# Reviewing nanobody mutations against an integrase DNA-binding domain

The target was an integrase DNA-binding domain-containing protein from Enterobacterales, and the sequence used may be just one domain of it. The binder was a 124-residue nanobody. Residues are numbered sequentially along each chain, without an antibody numbering scheme.

Target sequence: MLLNDFKIRSAKPTDKAYTLNDGKGLSLIISPNGVKGWRFRYQFGGKAHMISFGVYGPVSLADARRQREEAKSALANGTNPSDARKAEKIALKYPAKKYL

Starting nanobody: QVQLQESGGGLEQAGDSLRLSCAASGLGDIDGQLGWFRQAPGKEREFVAYIVKTTGHEYYTNSVKGRFTISRDNAKNTVYLQMNSLKPEDTAVYYCARTDAQKAGGQVFDMLYWGQGTQVTVSS

A model of the two together, with the target as the first chain:
């Protein structure tokens, strides 16, 4: 079942971390300390990967889904979403976000 | 243990600019996410600016959009907050925060680390 803000806000921490799924590789890990962290799981080069999209609060459900769609687009183009060169390439094109 | 140290706070007048720095040290997840939060007297700590290292996306709370800019220097493991057009309502203790993914007992979870805070005071 897809996530919504009510489900996320209602999720209580437990003794162990647990996961709420939004589908298509996006999930939210509920840590025992109460931190709710976005994760994206995917396959690349025959290996399973998992990367962080930040934490719920600063990163909304809509923002996390947008980051998922960007990562899926990178995969479709043969690029590993965790590739630091992608982030460096964007930074070189728009240095220090001064003119964005 | 991750350690975060904020600097650059001070007393400013409305309309002025100020730049905060947060230096991070210690072992941690290289993909750790960085952000700025603030707490005004008698209020809850609130998100100000946040950058997702993996994707490069930046997020801002509405009241600071267009005035504050987050940036990072990965070589120095440092994040900055440029605060322009300061207002009295920006008065708060500003905290740097970092989230690291940890793995223990076959589980992945997040640790949240806070700096000690730096006071920003804006008078009218």
């Amino acid at each position: 079942m897809l996530l919504n803000d009510f489900k996320i806000r209602s999720a209580k921490p437990t003794d162990k971390a647990y996961t709420l799924n939004d589908g298509k590789g996006l999930s939210l890990i509920i840590s025992p300390n109460g931190v709710k962290g976005w994760r994206f799981r995917y396959q690349f080069g025959g290996k399973a990967h998992m990367i962080s999209f930040g934490v719920y609060g600063p990163v909304s459900l809509a923002d996390a889904r947008r980051q998922r769609e960007e990562a899926k687009s990178a995969l479709a183009n043969g690029t590993n979403p965790s590739d630091a060169r992608k982030a460096e390439k964007i930074a070189l094109k728009y240095p220090a976000k001064k003119y964005l | 243990q991750v350690q975060l140290q904020e600097s650059g706070g001070g007393l400013e007048q409305a309309g002025d600019s100020l730049r905060l720095s947060c230096a991070a040290s210690g072992l941690g997840d290289i993909d750790g996410q960085l952000g700025w939060f603030r707490q005004a007297p008698g209020k809850e700590r609130e998100f100000v600016a946040y950058i997702v290292k993996t994707t490069g996306h930046e997020y801002y709370t509405n009241s600071v959009k267009g005035r504050f800019t987050i940036s990072r220097d990965n070589a120095k493991n440092t994040v900055y907050l440029q605060m322009n057009s300061l207002k009295p309502e920006d008065t708060a203790v500003y905290y740097c925060a970092r989230t690291d993914a940890q793995k223990a007992g076959g589980q992945v979870f997040d640790m949240l680390y806070w700096g000690q805070g730096t006071q920003v005071t804006v008078s009218s």

The site spanned a set of strands and the neighbouring loops and helix. The nanobody's CDR2 lay along the target's Ser52 to Val59 and reached the helical residues Asp63, Gln67 and Glu70. CDR3 covered the target's strand residues Ile29, Ser31, Val35, Arg39 and Met50, along with nearby loops.

All structures and binding effects described here were computed, and none was measured. Each variant carried one nanobody mutation and was compared with the current lead, initially the starting design.

## Tyr50 to Leu

Tyr50 in CDR2 lay against the target's Gly54, Val55, Pro58 and Val59 and hydrogen-bonded to the Val55 backbone. With leucine in its place, the modelled interaction became much weaker.

Leu50 reached only Pro58. The binder's Gln33 gained contacts with the target's Ser52 and Gly54, but its Thr99 and Gln107 lost touch with the target's Val55 and Lys16, respectively. Leucine probably lacked both the breadth to cover this loop and a hydroxyl to bond with it.

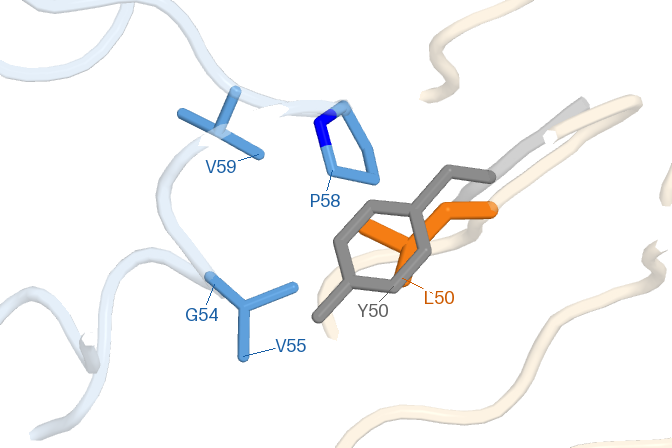
Tyr50 to Leu, with the old side chain in gray, the new one in orange and the target's Gly54, Val55, Pro58 and Val59 in blue. These views use one predicted model apiece and draw its polar contacts as dashes; the text follows the consensus of the predictions, so the two can differ.

## Met111 to Leu

Met111 in CDR3 only grazed the target's Asn33. Changing it to leucine left the predicted interaction essentially unchanged, and the starting design remained the current lead.

Leu111 made the same faint contact, while the binder's Gln33 gained a hydrogen bond to the target's Ser52. So peripheral a position seemed to accept either hydrophobic side chain.

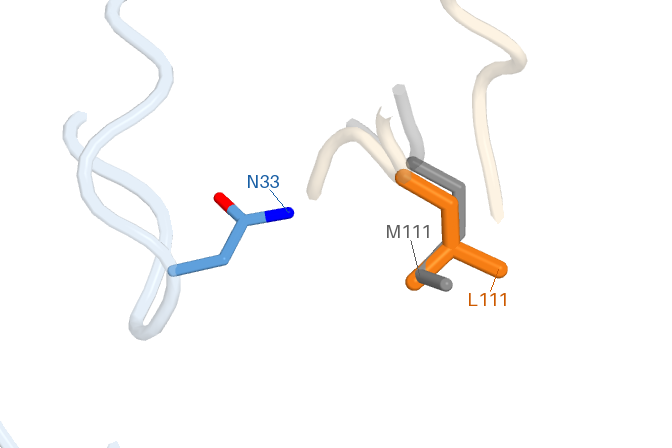
Met111 to Leu beside the target's Asn33.

## Tyr50 to Glu

This variant put glutamate in place of the tyrosine that covered the target from Gly54 to Val59. The predicted effect was strongly negative.

No reliable binding pose emerged, so new contacts could not be assigned. A carboxylate is costly to remove from water, and this largely nonpolar patch probably offered little in return.

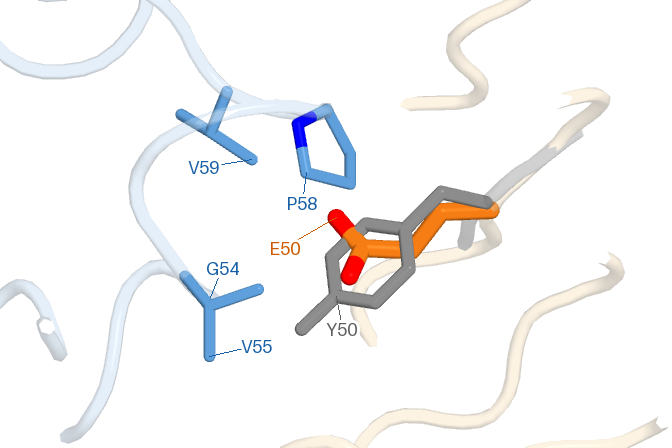
Tyr50 to Glu, overlaid on the earlier design's pose, with the target's Gly54, Val55, Pro58 and Val59.

## Tyr59 to Glu

Tyr59 in CDR2 rested on the target's Val59 and Asp63 and hydrogen-bonded to its Gln67. Glutamate here made the modelled interaction far weaker.

The variant could not be placed on the target with confidence. Removing the ring while bringing a negative charge near Asp63 was a plausible cause.

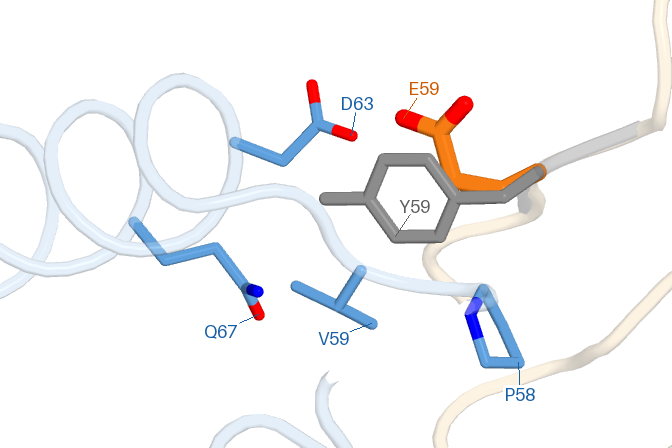
Tyr59 to Glu, superimposed on the earlier design's pose, with the target's Pro58, Val59, Asp63 and Gln67.

## Asp110 to Asn

Asp110 in CDR3 formed a salt bridge with the target's Arg39, touched Val35, and hydrogen-bonded through its backbone to Ser31 and Asn33. Its neutral counterpart, asparagine, had a negative predicted effect.

Asn110 kept the backbone bonds and the Val35 contact, and hydrogen-bonded to the target's Ser31, Arg39 and the backbones of Ile29 and Val35. The salt bridge was gone, as was the contact between the binder's Phe109 and the target's Ser31. The added hydrogen bonds apparently could not make up for the lost charge pair.

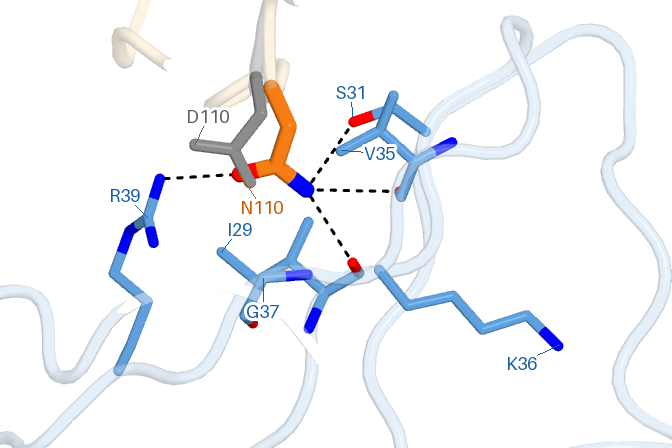
Asp110 to Asn among the target's Ile29, Ser31, Val35 and Arg39.

## Tyr59 to Trp

Tryptophan replaced the tyrosine that touched the target's Val59 and Asp63 and bonded to Gln67. The modelled interaction weakened sharply.

Trp59 touched all of those residues but made no hydrogen bond to Gln67. The binder's Tyr50 also lost its contact with the target's Gly54 and its bond to Val55, and the binder's Thr55 no longer rested against Gln67. The binder's Gln33 and Val52 picked up contacts with the target's Ser52 and Gly54, respectively. The larger ring seemed to disturb the surrounding CDR2 fit.

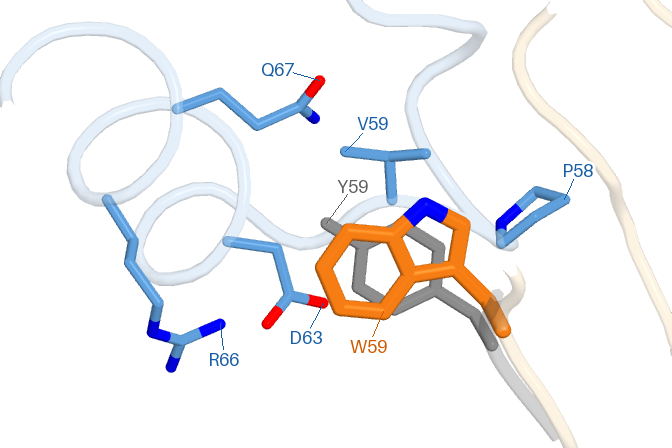
Tyr59 to Trp near the target's Val59, Asp63, Arg66 and Gln67.

## Tyr59 to Pro

Here the tyrosine bridging the target's Val59, Asp63 and Gln67 became proline. The predicted effect was negative, though less so than with glutamate or tryptophan.

Pro59 touched only the target's Pro58. The binder's His57 left the target's Glu70, losing its hydrogen bond, and met Asp63, while the binder's Gln33 gained contact with the target's Gly54. Proline could not reach the helix, but may have cost less because it added neither charge nor bulk.

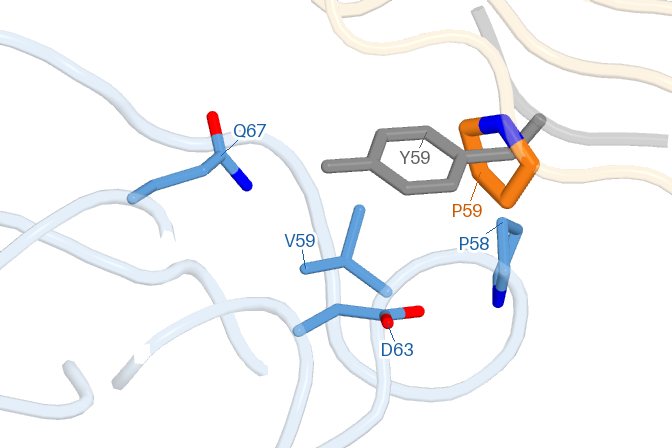
Tyr59 to Pro with the target's Pro58, Val59, Asp63 and Gln67.

## Glu58 to Asp

Glu58 in CDR2 had no persistent contact with the target. Shortening it to aspartate was neutral in the prediction, and the mutation was not kept.

Asp58 made no lasting contact either. Although both its neighbours engaged the target, this side chain apparently contributed little.

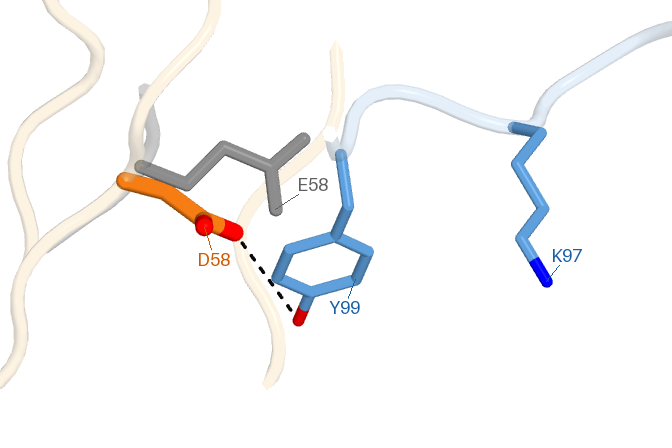
Glu58 to Asp, shown with the target's Lys97 and Tyr99.

## Asp110 to Tyr

The aspartate that paired with the target's Arg39 and lay along Ser31, Asn33 and Val35 was changed to tyrosine. A large negative effect was predicted.

The modelling gave no dependable pose. Tyrosine removed the charge and was probably too bulky for the space against the strands.

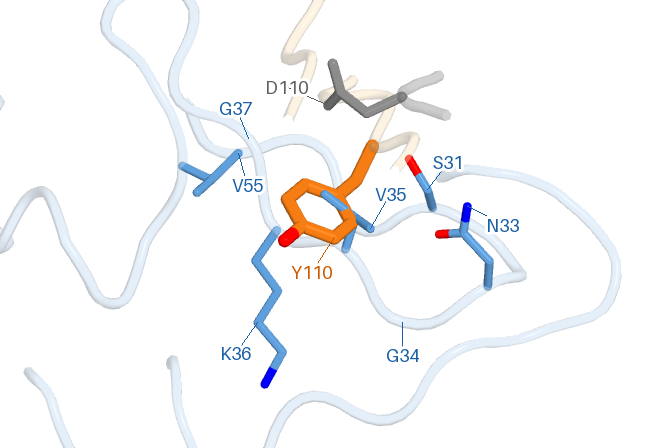
Asp110 to Tyr, placed on the earlier design's pose, with the target's Ser31, Asn33, Val35 and Gly37.

## Phe109 to Asp

Phe109 in CDR3 leaned on the target's Ser31. When it became aspartate, the modelled interaction got weaker.

Asp109 only brushed the target's Ala17, Ser31 and Pro32. The likely cost was the loss of the broad ring surface, with no charged partner gained in exchange.

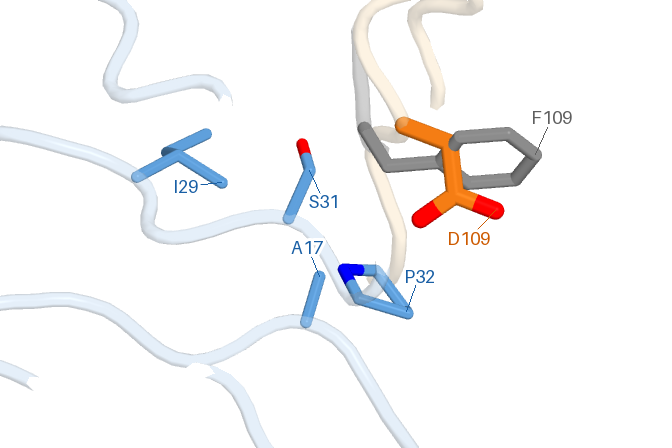
Phe109 to Asp near the target's Ala17, Ile29, Ser31 and Pro32.

## Asp110 to Glu

This mutation lengthened the acidic side chain that paired with the target's Arg39 and touched Val35. Its predicted effect was negative.

Glu110 retained the salt bridge, the Val35 contact and the backbone bonds to the target's Ser31 and Asn33, and also touched Gly37. These contacts did not explain the decline. The longer, more flexible chain may have held the charge in a less favorable geometry.

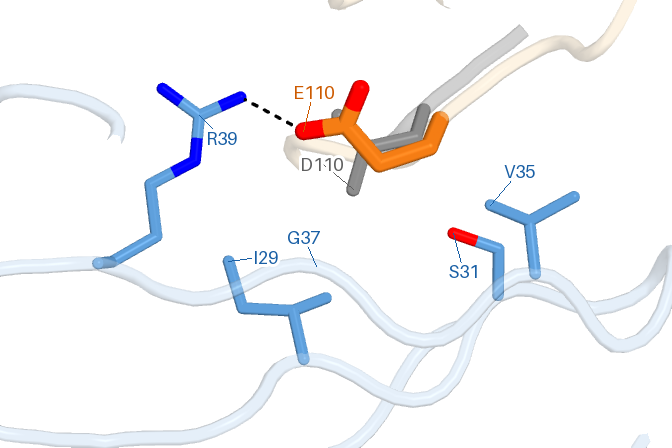
Asp110 to Glu with the target's Ser31, Val35, Gly37 and Arg39.

## Phe109 to Leu

Leucine took the place of the phenylalanine resting on the target's Ser31. This weakened the modelled interaction.

Leu109 made only glancing contacts with the target's Ala17, Ser31, Pro32 and Arg39. The binder's Gln107 lost the target's Lys16, while its Gln33 gained a bond to the target's Ser52. Together with the aspartate variant, this suggested that the ring's size and flat shape mattered more than hydrophobicity alone.

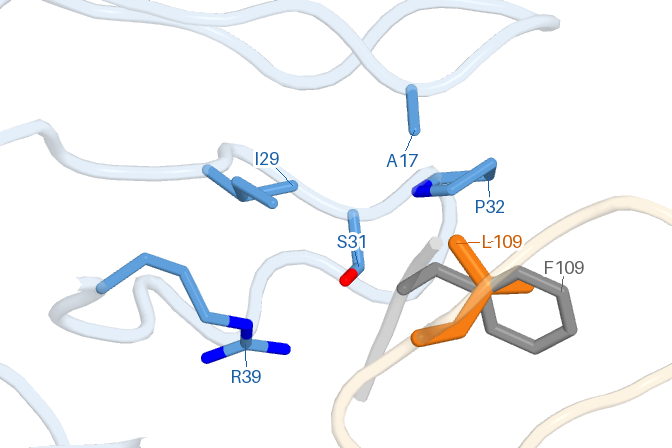
Phe109 to Leu near the target's Ala17, Ser31, Pro32 and Arg39.

## Asp110 to Ile

Isoleucine was substituted for the aspartate that touched the target's Val35 and formed the Arg39 salt bridge. The predicted effect was heavily negative.

Ile110 kept the backbone bonds and the Val35 contact, but the salt bridge vanished and the pose shifted. The binder's Gln107 also lost its bond to the backbone of the target's Ala17. The position appeared to need a polar partner for Arg39, since asparagine and glutamate both cost less than isoleucine or tyrosine.

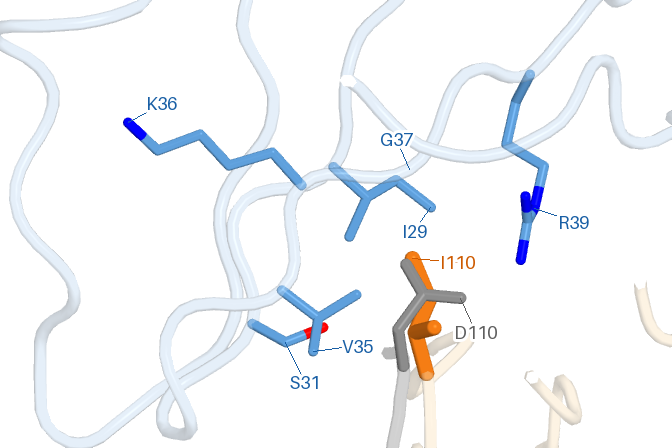
Asp110 to Ile among the target's Ile29, Ser31, Val35 and Arg39.

## His57 to Thr

His57 in CDR2 lay against the target's Gln67 and Glu70, hydrogen-bonding to the latter. With threonine there, the modelled interaction was much weaker.

The variant's position on the target was left uncertain. Threonine can donate a hydrogen bond, but was probably too short to reach Glu70 or cover the helix as the imidazole had.

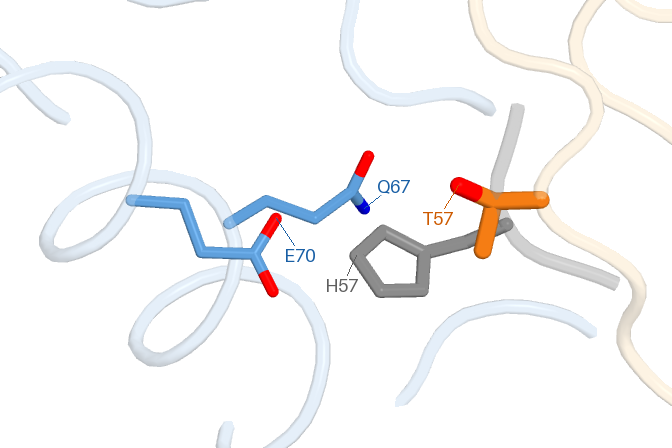
His57 to Thr, overlaid on the earlier design's pose, with the target's Gln67 and Glu70.

## Tyr50 to Lys

Lysine replaced the tyrosine that spanned the target's Gly54, Val55, Pro58 and Val59. The modelled interaction weakened greatly, and the starting design was still the current lead.

No trustworthy pose was found. With leucine and both charges faring badly, the patch seemed to call for tyrosine's combination of a flat ring and a hydroxyl.

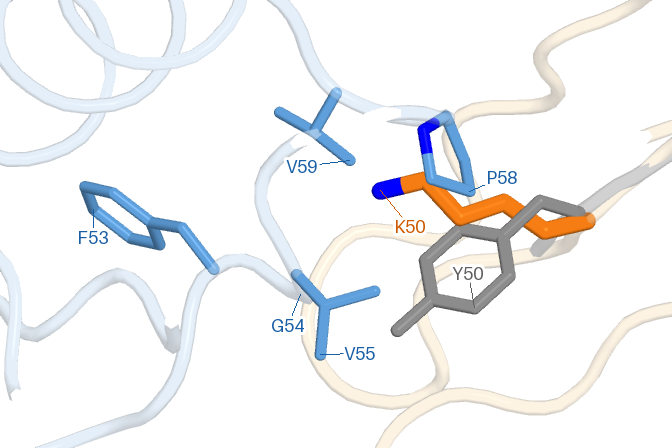
Tyr50 to Lys, superimposed on the earlier design's pose, with the target's Phe53, Gly54, Val55, Pro58 and Val59.

## Thr54 to Val

Thr54 in CDR2 hydrogen-bonded to the backbone of the target's Ser52. Valine, which has nearly the same shape with a methyl in place of the hydroxyl, had a positive predicted effect. This variant became the current lead.

Val54 gave up the hydrogen bond and settled against the target's Ile51, while the binder's Gln33 gained contact with the target's Gly54. Nonpolar contact was apparently worth more here than the bond, perhaps because a hydroxyl must shed water to form it.

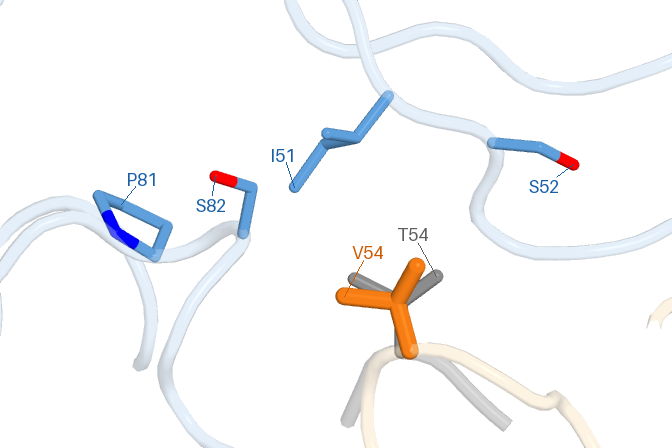
Thr54 to Val beside the target's Ile51, Ser52, Pro81 and Ser82.

## Val54 to Tyr

The current lead's Val54, which touched the target's Ile51, was enlarged to tyrosine. The modelled interaction grew weaker, so valine stayed.

Tyr54 reached the target's Ser52 and Ser82 as well as Ile51, so lost contacts did not account for the result. The ring may have been an awkward fit in a space suited to a compact nonpolar group.

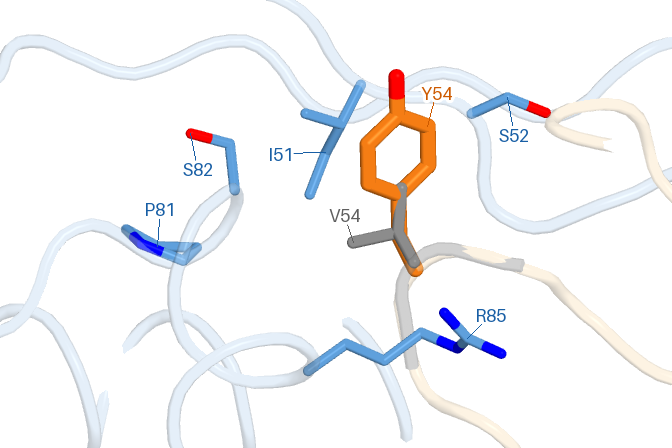
Val54 to Tyr with the target's Ile51, Ser52, Ser82 and Arg85.

## Thr55 to Asn

Thr55 in CDR2 touched the target's Phe53 and Gln67 and hydrogen-bonded to Gln67. Changing it to asparagine, with Val54 retained, made the modelled interaction stronger, and this variant became the current lead.

Asn55 kept a hydrogen bond to Gln67 but gave up threonine's close packing, and the binder's Val54 now met the target's Phe53. Asparagine may have let the loop seat that valine more snugly. The mutation was tried only alongside Val54, so its effect alone remained unknown.

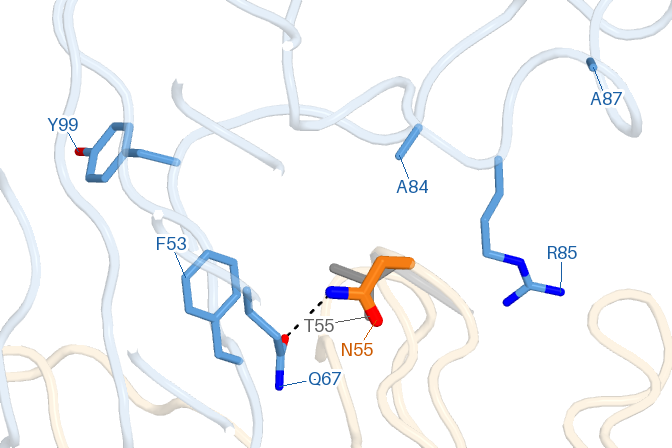
Thr55 to Asn with the target's Phe53, Gln67, Ala84 and Arg85.

## The resulting design

The best design overall carried Thr54 to Val and Thr55 to Asn. Its modelled interaction was stronger than that of the starting design, and its interface was predicted with confidence.

Final nanobody: QVQLQESGGGLEQAGDSLRLSCAASGLGDIDGQLGWFRQAPGKEREFVAYIVKVNGHEYYTNSVKGRFTISRDNAKNTVYLQMNSLKPEDTAVYYCARTDAQKAGGQVFDMLYWGQGTQVTVSS

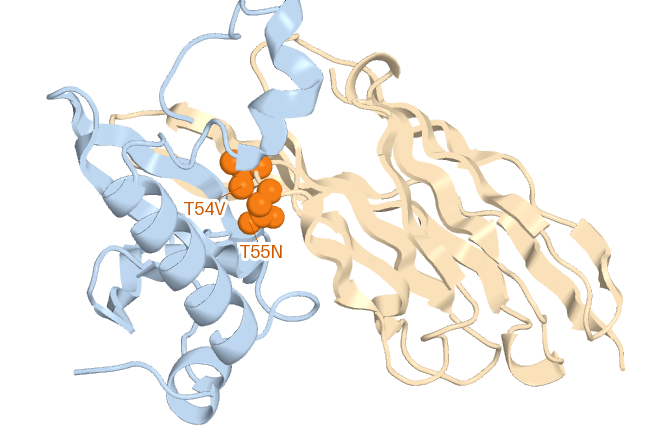
The whole final complex, with the target in pale blue, the binder in pale orange and the side chains that differ from the start as orange spheres.

## What this target wants from a binder

In CDR2, the predictions favored Tyr50 over the target's Gly54 to Val59 stretch, His57 bonded to the target's Glu70, and Tyr59 bonded to its Gln67. They also favored a compact nonpolar valine at binder position 54, against the target's Ile51, Phe53 and Ser82, with Asn55 as a polar partner for Gln67.

In CDR3, they favored the ring of Phe109 on the target's Ser31 and the short acidic side chain of Asp110 paired with its Arg39. Conservative changes at binder positions 58 and 111 made little predicted difference. The binder's Gln33, Phe47, Val52, Thr99, Gln107, Val108 and Leu112 also contacted the target in the final model, but were never varied.

The predictions argued against charged or aliphatic replacements for Tyr50, against charge, extra bulk or proline at Tyr59, and against shrinking His57 or Phe109. They also disfavored a large ring at position 54 and neutralizing or lengthening Asp110. Added contacts alone were a poor guide, and preserving these well-fitted side chains appeared to matter more.